The target is an HTH gntR-type domain-containing protein from Microvirga aerophila, possibly a single domain of it: MINLPYTPHHLIPPEYVEAQRRLYEKFVLAGPHVIFTIPEVTAELGIPKHQVRFAFNYLHSHGLIMDDGKAGNAIAWRLKQ

The starting design is a 77-residue minibinder: SLEEEAEAAAAGGDRLSIRGFRLLMSAIFRAAEQGVSEKRIHRITDRIDILQDELVEKEKVSEKVALRIAIERVMNQ

Predicted structure:
Amino acid sequence: MINLPYTPHHLIPPEYVEAQRRLYEKFVLAGPHVIFTIPEVTAELGIPKHQVRFAFNYLHSHGLIMDDGKAGNAIAWRLKQ
Amino acid sequence: SLEEEAEAAAAGGDRLSIRGFRLLMSAIFRAAEQGVSEKRIHRITDRIDILQDELVEKEKVSEKVALRIAIERVMNQ
Repeated sequence: MINLPYTPHHLIPPEYVEAQRRLYEKFVLAGPHVIFTIPEVTAELGIPKHQVRFAFNYLHSHGLIMDDGKAGNAIAWRLKQ
Repeated sequence: SLEEEAEAAAAGGDRLSIRGFRLLMSAIFRAAEQGVSEKRIHRITDRIDILQDELVEKEKVSEKVALRIAIERVMNQ
């Protein structure tokens, strides 16, 4: 299990924190040259889209991921080096 | 201030509505300062996010506009 490199604020719901951890783990295990999109991760992880969107926003706000163009109509995200 | 964050979120276009996201976090922090319990804030957060998605789908508004409306509706219930 790969933990978040930050302490999530206690006001964030626990299931949203777990979604962030799962998403971060996915980025770290894949490495910085692999992209992910919100629709792809939503389908793969089987969690609500709004929780996935929150997780991407939170990782981005912490400077852990960056956008790198588009994959179809979706933003392509990668781990920030 | 919260109004500065709201103005920045409304003025800025971004890929994941990052400034809209900060508006949500500011609303959550304000509720906590006003004495709203942590458990209630968790439910409020979830309700806002769900309503945001519904508004985007049904009203065809931007995610930022939907978020602002969702915060207003949920926080005034």

The site on the target includes an N-terminal stretch of loops and short helical segments, from Ile2 to Tyr16, and a helical surface from Lys49 to His62 that is rich in basic and aromatic side chains. All structures and binding effects described here are model predictions, and experiments might show otherwise. Each trial makes its swaps in the best binder so far, called the parent sequence.

Trial 1 puts lysine in place of Asp46 and aspartate in place of Glu57, and in their presence predicted binding appears enhanced. The starting design has no reliable placement on the target, whereas the variant docks with both of these helix 3 residues engaged. Lys46 lies against target Pro13 and Tyr16 and forms a salt bridge with target Glu15, while Asp57 pairs with target Lys49. Either charge pair may help, and both swaps are carried forward.

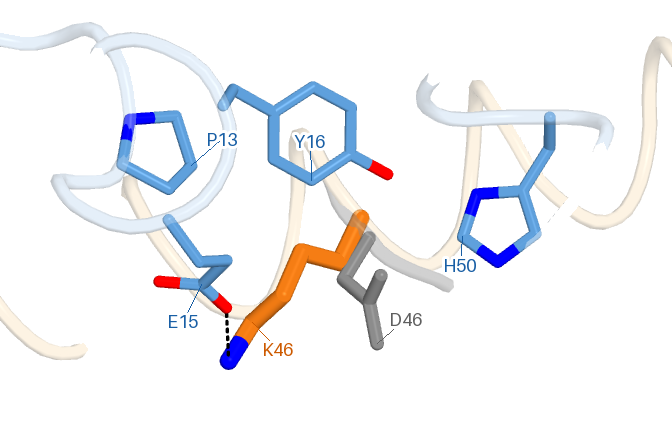
Lysine (orange) in place of Asp46 (gray), with target Pro13, Glu15, Tyr16 and His50 (blue). In every panel, a dashed line is a polar contact in that particular model; some don't hold up in repeat predictions, and the text doesn't count them.

In trial 2, a variant with leucine in place of both Phe29 and Ala31 and asparagine in place of Asp49 is modelled to bind more favorably than the parent sequence. On helix 2, Leu29 only grazes the target where phenylalanine rested on its His9 and Leu11, and position 31 stays out of steady contact. On helix 3, Asn49 still touches target Tyr16 but loses the hydrogen bonds to target Tyr16 and His50. Binder Ile18, Met25 and Ala32 gain contacts that may offset these losses, although no single swap can be credited. All three are kept.

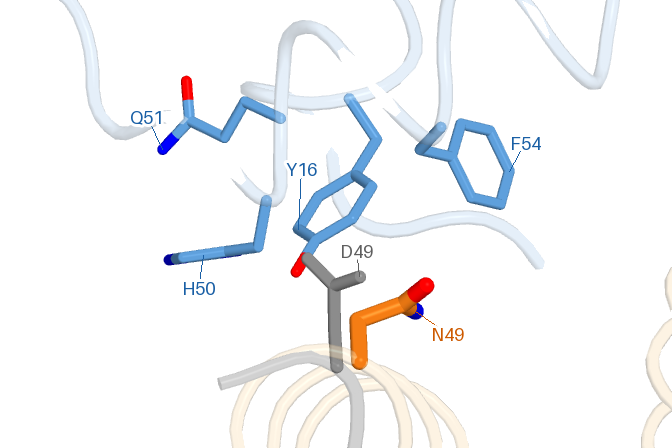
Asparagine in place of Asp49, with target Tyr16, His50 and Phe54.

Trial 3, with tyrosine in place of Phe21 and aspartate in place of Glu38, is predicted to be detrimental to binding. Phe21, on helix 2, sits among target Phe54, Asn57, Tyr58 and Ser61. Tyrosine also reaches target His62, but its hydroxyl may be costly to bury there. On helix 3, the shorter Asp38 largely loses contact with target His10. Either swap could be responsible, and neither is kept.

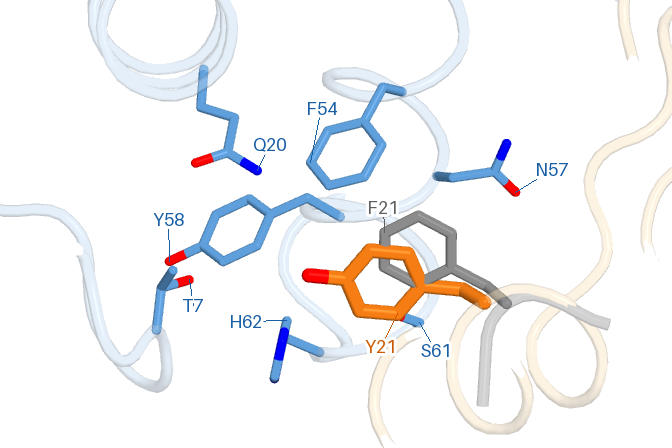
Tyrosine in place of Phe21, with target Phe54, Asn57, Tyr58, Ser61 and His62.

Trial 4, lysine in place of Arg22, brings no predicted gain or loss. Arginine at this helix 2 position has no stable partner, while lysine keeps the charge and touches target Leu4, apparently to little effect. Arg22 stays.

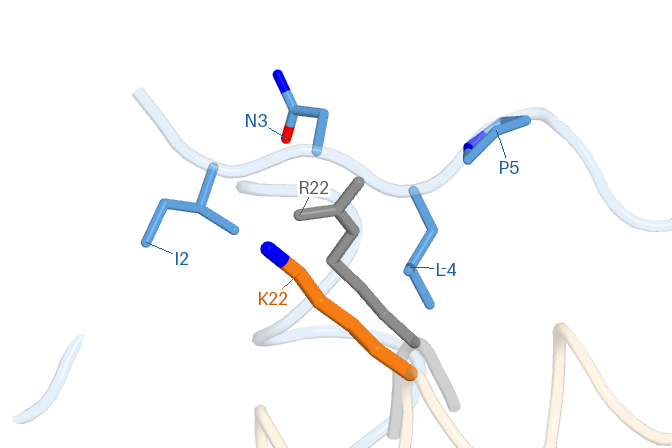
Lysine in place of Arg22, with target Ile2, Asn3, Leu4 and Pro5.

In trial 5, the binder with isoleucine in place of Thr45 and aspartate in place of Lys46 is predicted to outbind the parent sequence. Ile45, on helix 3, meets target Pro13 as threonine did, but offers the ring a more hydrophobic surface. The restored Asp46 hydrogen-bonds to target Tyr16, although the salt bridge to target Glu15 gives way to a close pair of like charges. That bridge is therefore dispensable, at least alongside Ile45. Both swaps are carried forward.

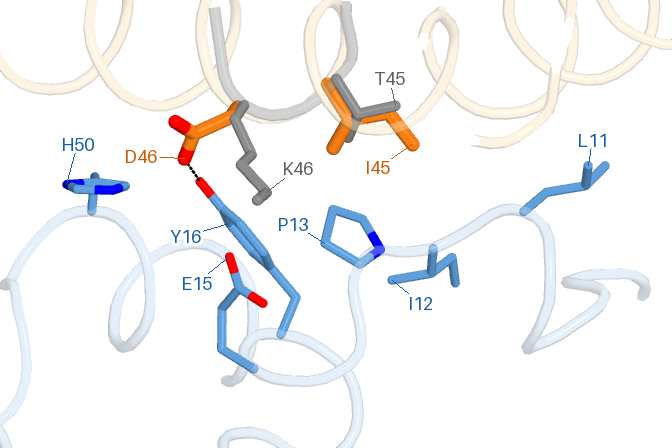
Isoleucine in place of Thr45 and aspartate in place of Lys46, with target Pro13, Glu15 and Tyr16.

Trial 6 puts valine in place of His42 and histidine in place of Asn49: predicted binding deteriorates sharply. In the parent sequence, His42 on helix 3 hydrogen-bonds to the backbone of target His10 and nestles against target Leu11, Ile12 and Pro13, while Asn49 contacts target Tyr16, His50 and Phe54. The variant cannot be placed reliably, perhaps because both parts of the site are disturbed at once, and it is discarded.

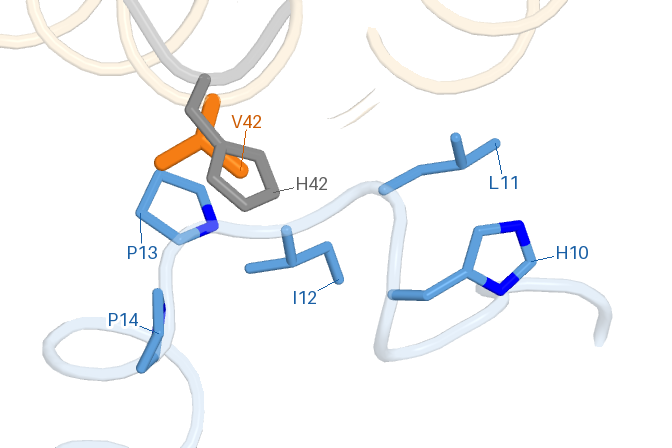
Valine in place of His42, overlaid on the parent sequence's pose, with target His10 through Pro14.

With glutamate in place of Arg22 in trial 7, predicted binding appears unaffected. Neither side chain holds a steady contact with the target, which may explain why reversing the charge matters so little. The parent sequence is retained.

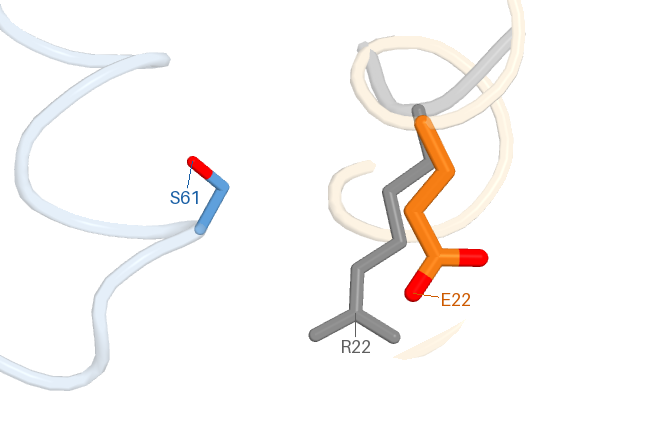
Glutamate in place of Arg22, with target Ser61.

In trial 8, a variant with proline in place of Leu29 and aspartate in place of Glu63 is modelled to bind about as favorably as the parent sequence. Position 29 only brushes the target's N-terminal stretch either way, and loop residue 63 keeps its salt bridge to target Arg53 despite being shorter. Proline often strains a helix, but no net penalty is evident here. Neither swap is adopted.

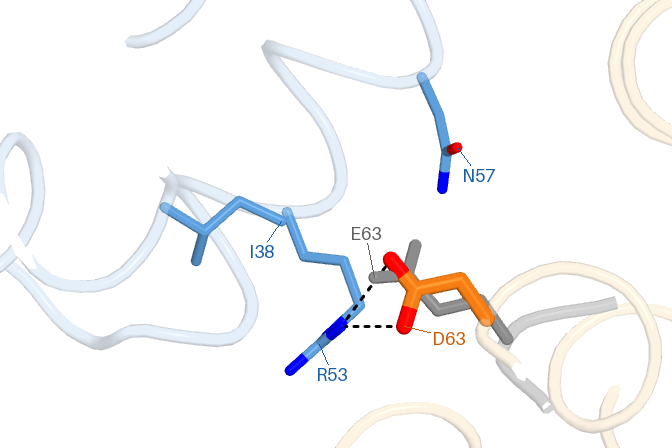
Aspartate in place of Glu63, with target Ile38, Arg53 and Asn57.

Trial 9, with asparagine in place of Asp14 and valine in place of His42, is expected to be detrimental to binding. Asn14, on helix 2, removes a negative charge near target Asp67 but loses contact with target His60. Val42 still touches target Leu11 and Pro13, but its side chain cannot hydrogen-bond to the backbone of target His10. That loss is a plausible cause, though not an isolated one, and both swaps are dropped.

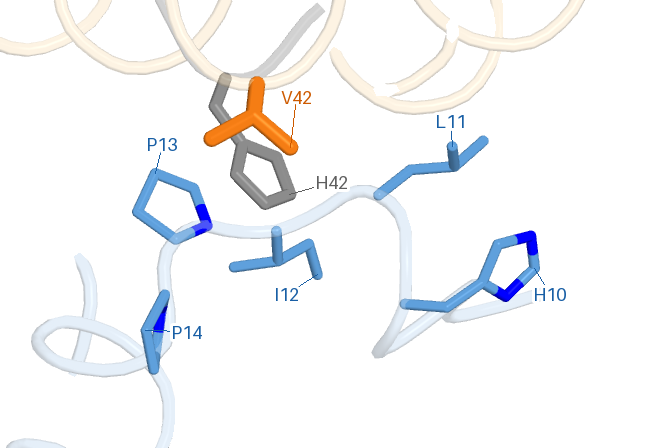
Valine in place of His42, with target His10, Leu11, Ile12 and Pro13.

Trial 10, proline in place of Ala11, yields neither gain nor loss in computed binding. This helix 1 position lies away from the target with either residue, and alanine is retained.

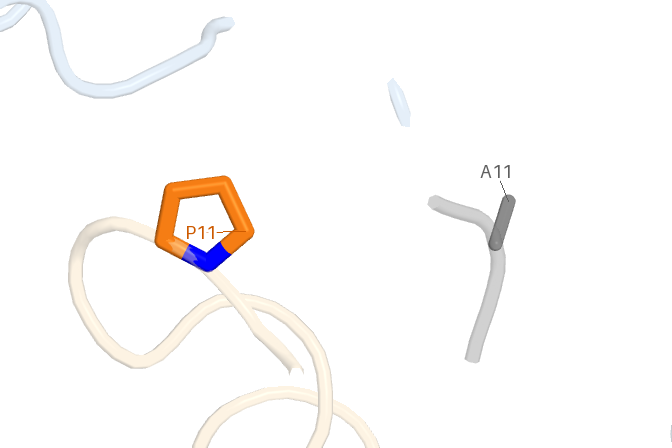
Proline in place of Ala11, with the earlier binder overlaid on the new pose and no target residue near enough to draw.

In trial 11, the binder with tyrosine in place of Phe21 and lysine in place of Glu38 is predicted to underperform the parent sequence. Lys38 preserves the contact with target His10, but Tyr21 loses target Asn57, and binder Asp57 loses a salt bridge to target Arg53. Tyrosine now features in two setbacks, suggesting that phenylalanine suits this aromatic patch better, although position 38 changes both times. The variant is set aside.

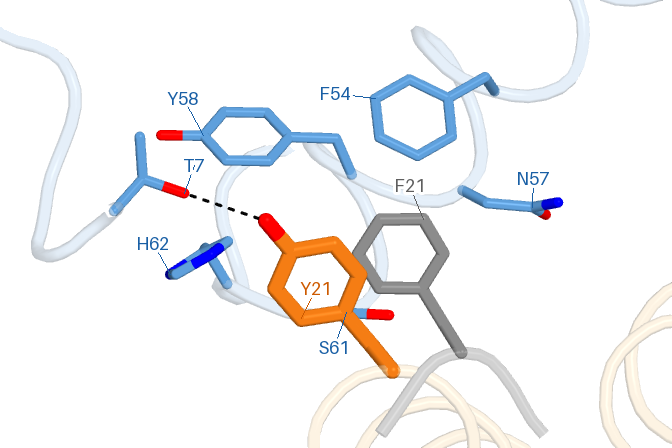
Tyrosine in place of Phe21, with target Phe54, Asn57, Tyr58 and Ser61.

Trial 12 puts alanine in place of Ser17 and tyrosine in place of Asp46: modelled binding deteriorates. Alanine lacks the hydroxyl that links this helix 2 position to target His60. Tyr46 spreads over target Pro13, Glu15 and Tyr16 and hydrogen-bonds to the glutamate instead of the tyrosine, while binder Asn49 loses target His50. The losses seem to outweigh the added packing and the relief of charge repulsion. Neither swap is kept.

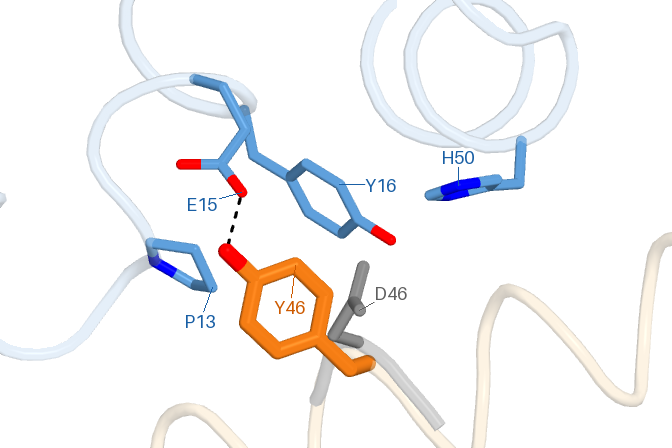
Tyrosine in place of Asp46, with target Pro13, Glu15, Tyr16 and His50.

With leucine in place of Ile18 in trial 13, computed binding appears unchanged. This helix 2 side chain now reaches target His60 as well as Ser61, but the two hydrophobic isomers seem to serve about equally well. Ile18 stays.

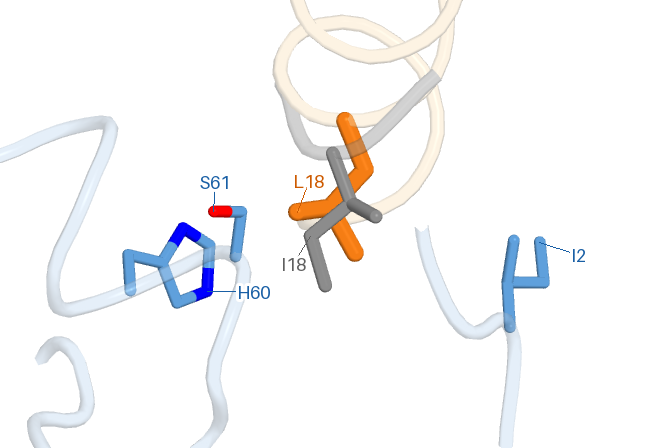
Leucine in place of Ile18, with target Ile2, His60 and Ser61.

In trial 14, a variant with isoleucine in place of His42 and glutamine in place of Ile50 is modelled to bind far less favorably than the parent sequence. Like valine, Ile42 keeps target Leu11 and Pro13 but gives up target Ile12 and the backbone hydrogen bond. Gln50, on helix 3, still meets target His50, though with a more polar surface. Every replacement of His42 accompanies a setback, which points to its importance, although it is never swapped alone. Both swaps are rejected.

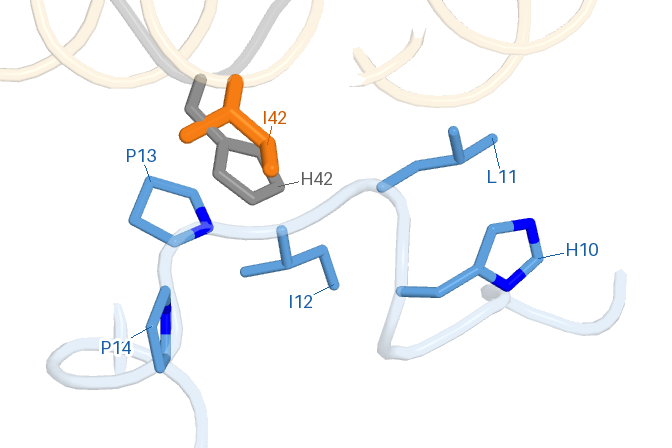
Isoleucine in place of His42, with target His10 through Pro14.

Trial 15, serine in place of Asp14, is predicted to be roughly neutral for binding. Serine removes the like charge beside target Asp67 but only skims target His60, and the two effects may cancel. Asp14 remains.

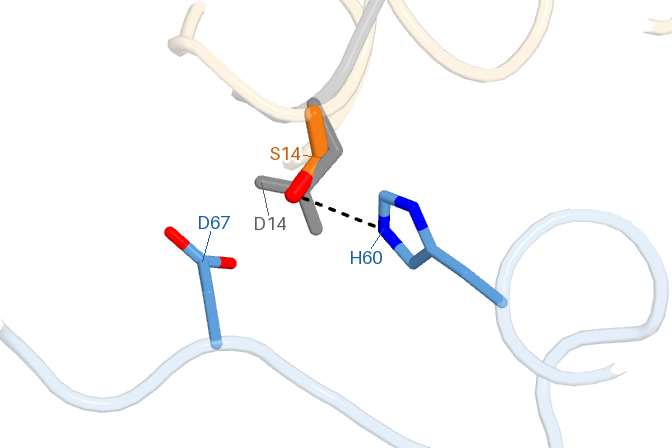
Serine in place of Asp14, with target His60 and Asp67.

Trial 16, glutamate in place of Gln52, gives a variant to keep, with far better predicted binding. This helix 3 residue still lies against target Arg53 and now also hydrogen-bonds to target Asn57, while binder Glu63 gains contact with target Ile75. Because the swap is made alone, the gain belongs to it. A carboxylate probably suits the spot by both accepting a hydrogen bond and complementing the nearby positive charge.

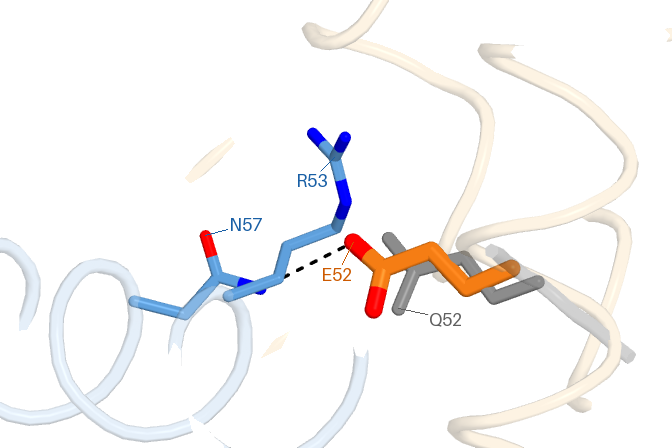
Glutamate in place of Gln52, with target Arg53 and Asn57.

The best design comes from trial 16 and differs from the start by Leu29, Leu31, Ile45, Asn49, Glu52 and Asp57. It has a confidently modelled interface and is predicted to bind far better than the starting design: SLEEEAEAAAAGGDRLSIRGFRLLMSAILRLAEQGVSEKRIHRIIDRINILEDELVDKEKVSEKVALRIAIERVMNQ

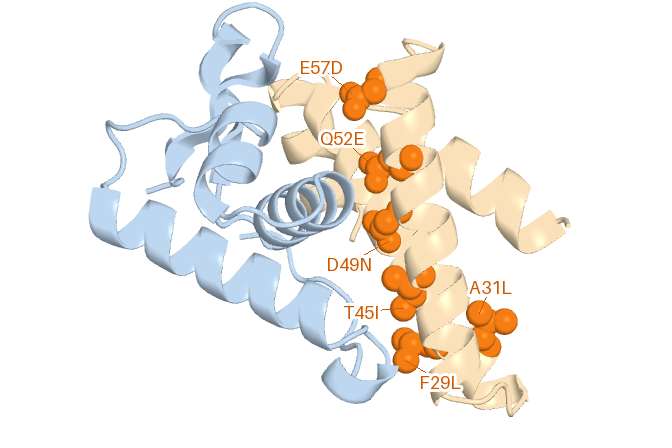
The final complex, with the target pale blue, the binder pale orange and side chains that differ from the start as orange spheres.

The predictions favor a binder that presents acidic side chains to the target's basic helix. The clearest case is Glu52, beside target Arg53 and Asn57, supported by binder Asp53 and Glu63 pairing with target Arg53 and binder Asp57 with target Lys49. Along the target's N-terminal stretch, they favor a histidine at binder position 42 that can both pack and hydrogen-bond to backbone, with hydrophobic Ile45 over target Pro13 and small polar residues at 46 and 49 near target Tyr16 and His50. On helix 2, they favor Phe21 against target Phe54 and Tyr58, and the Ser17 hydroxyl toward target His60.

The changes to avoid, all inferred from paired swaps, are chiefly aliphatic residues at binder position 42, tyrosine at 21, and alanine at 17 combined with tyrosine at 46. Binder positions 11, 14, 18 and 22 tolerate the single swaps tried but gain nothing from them in predicted binding.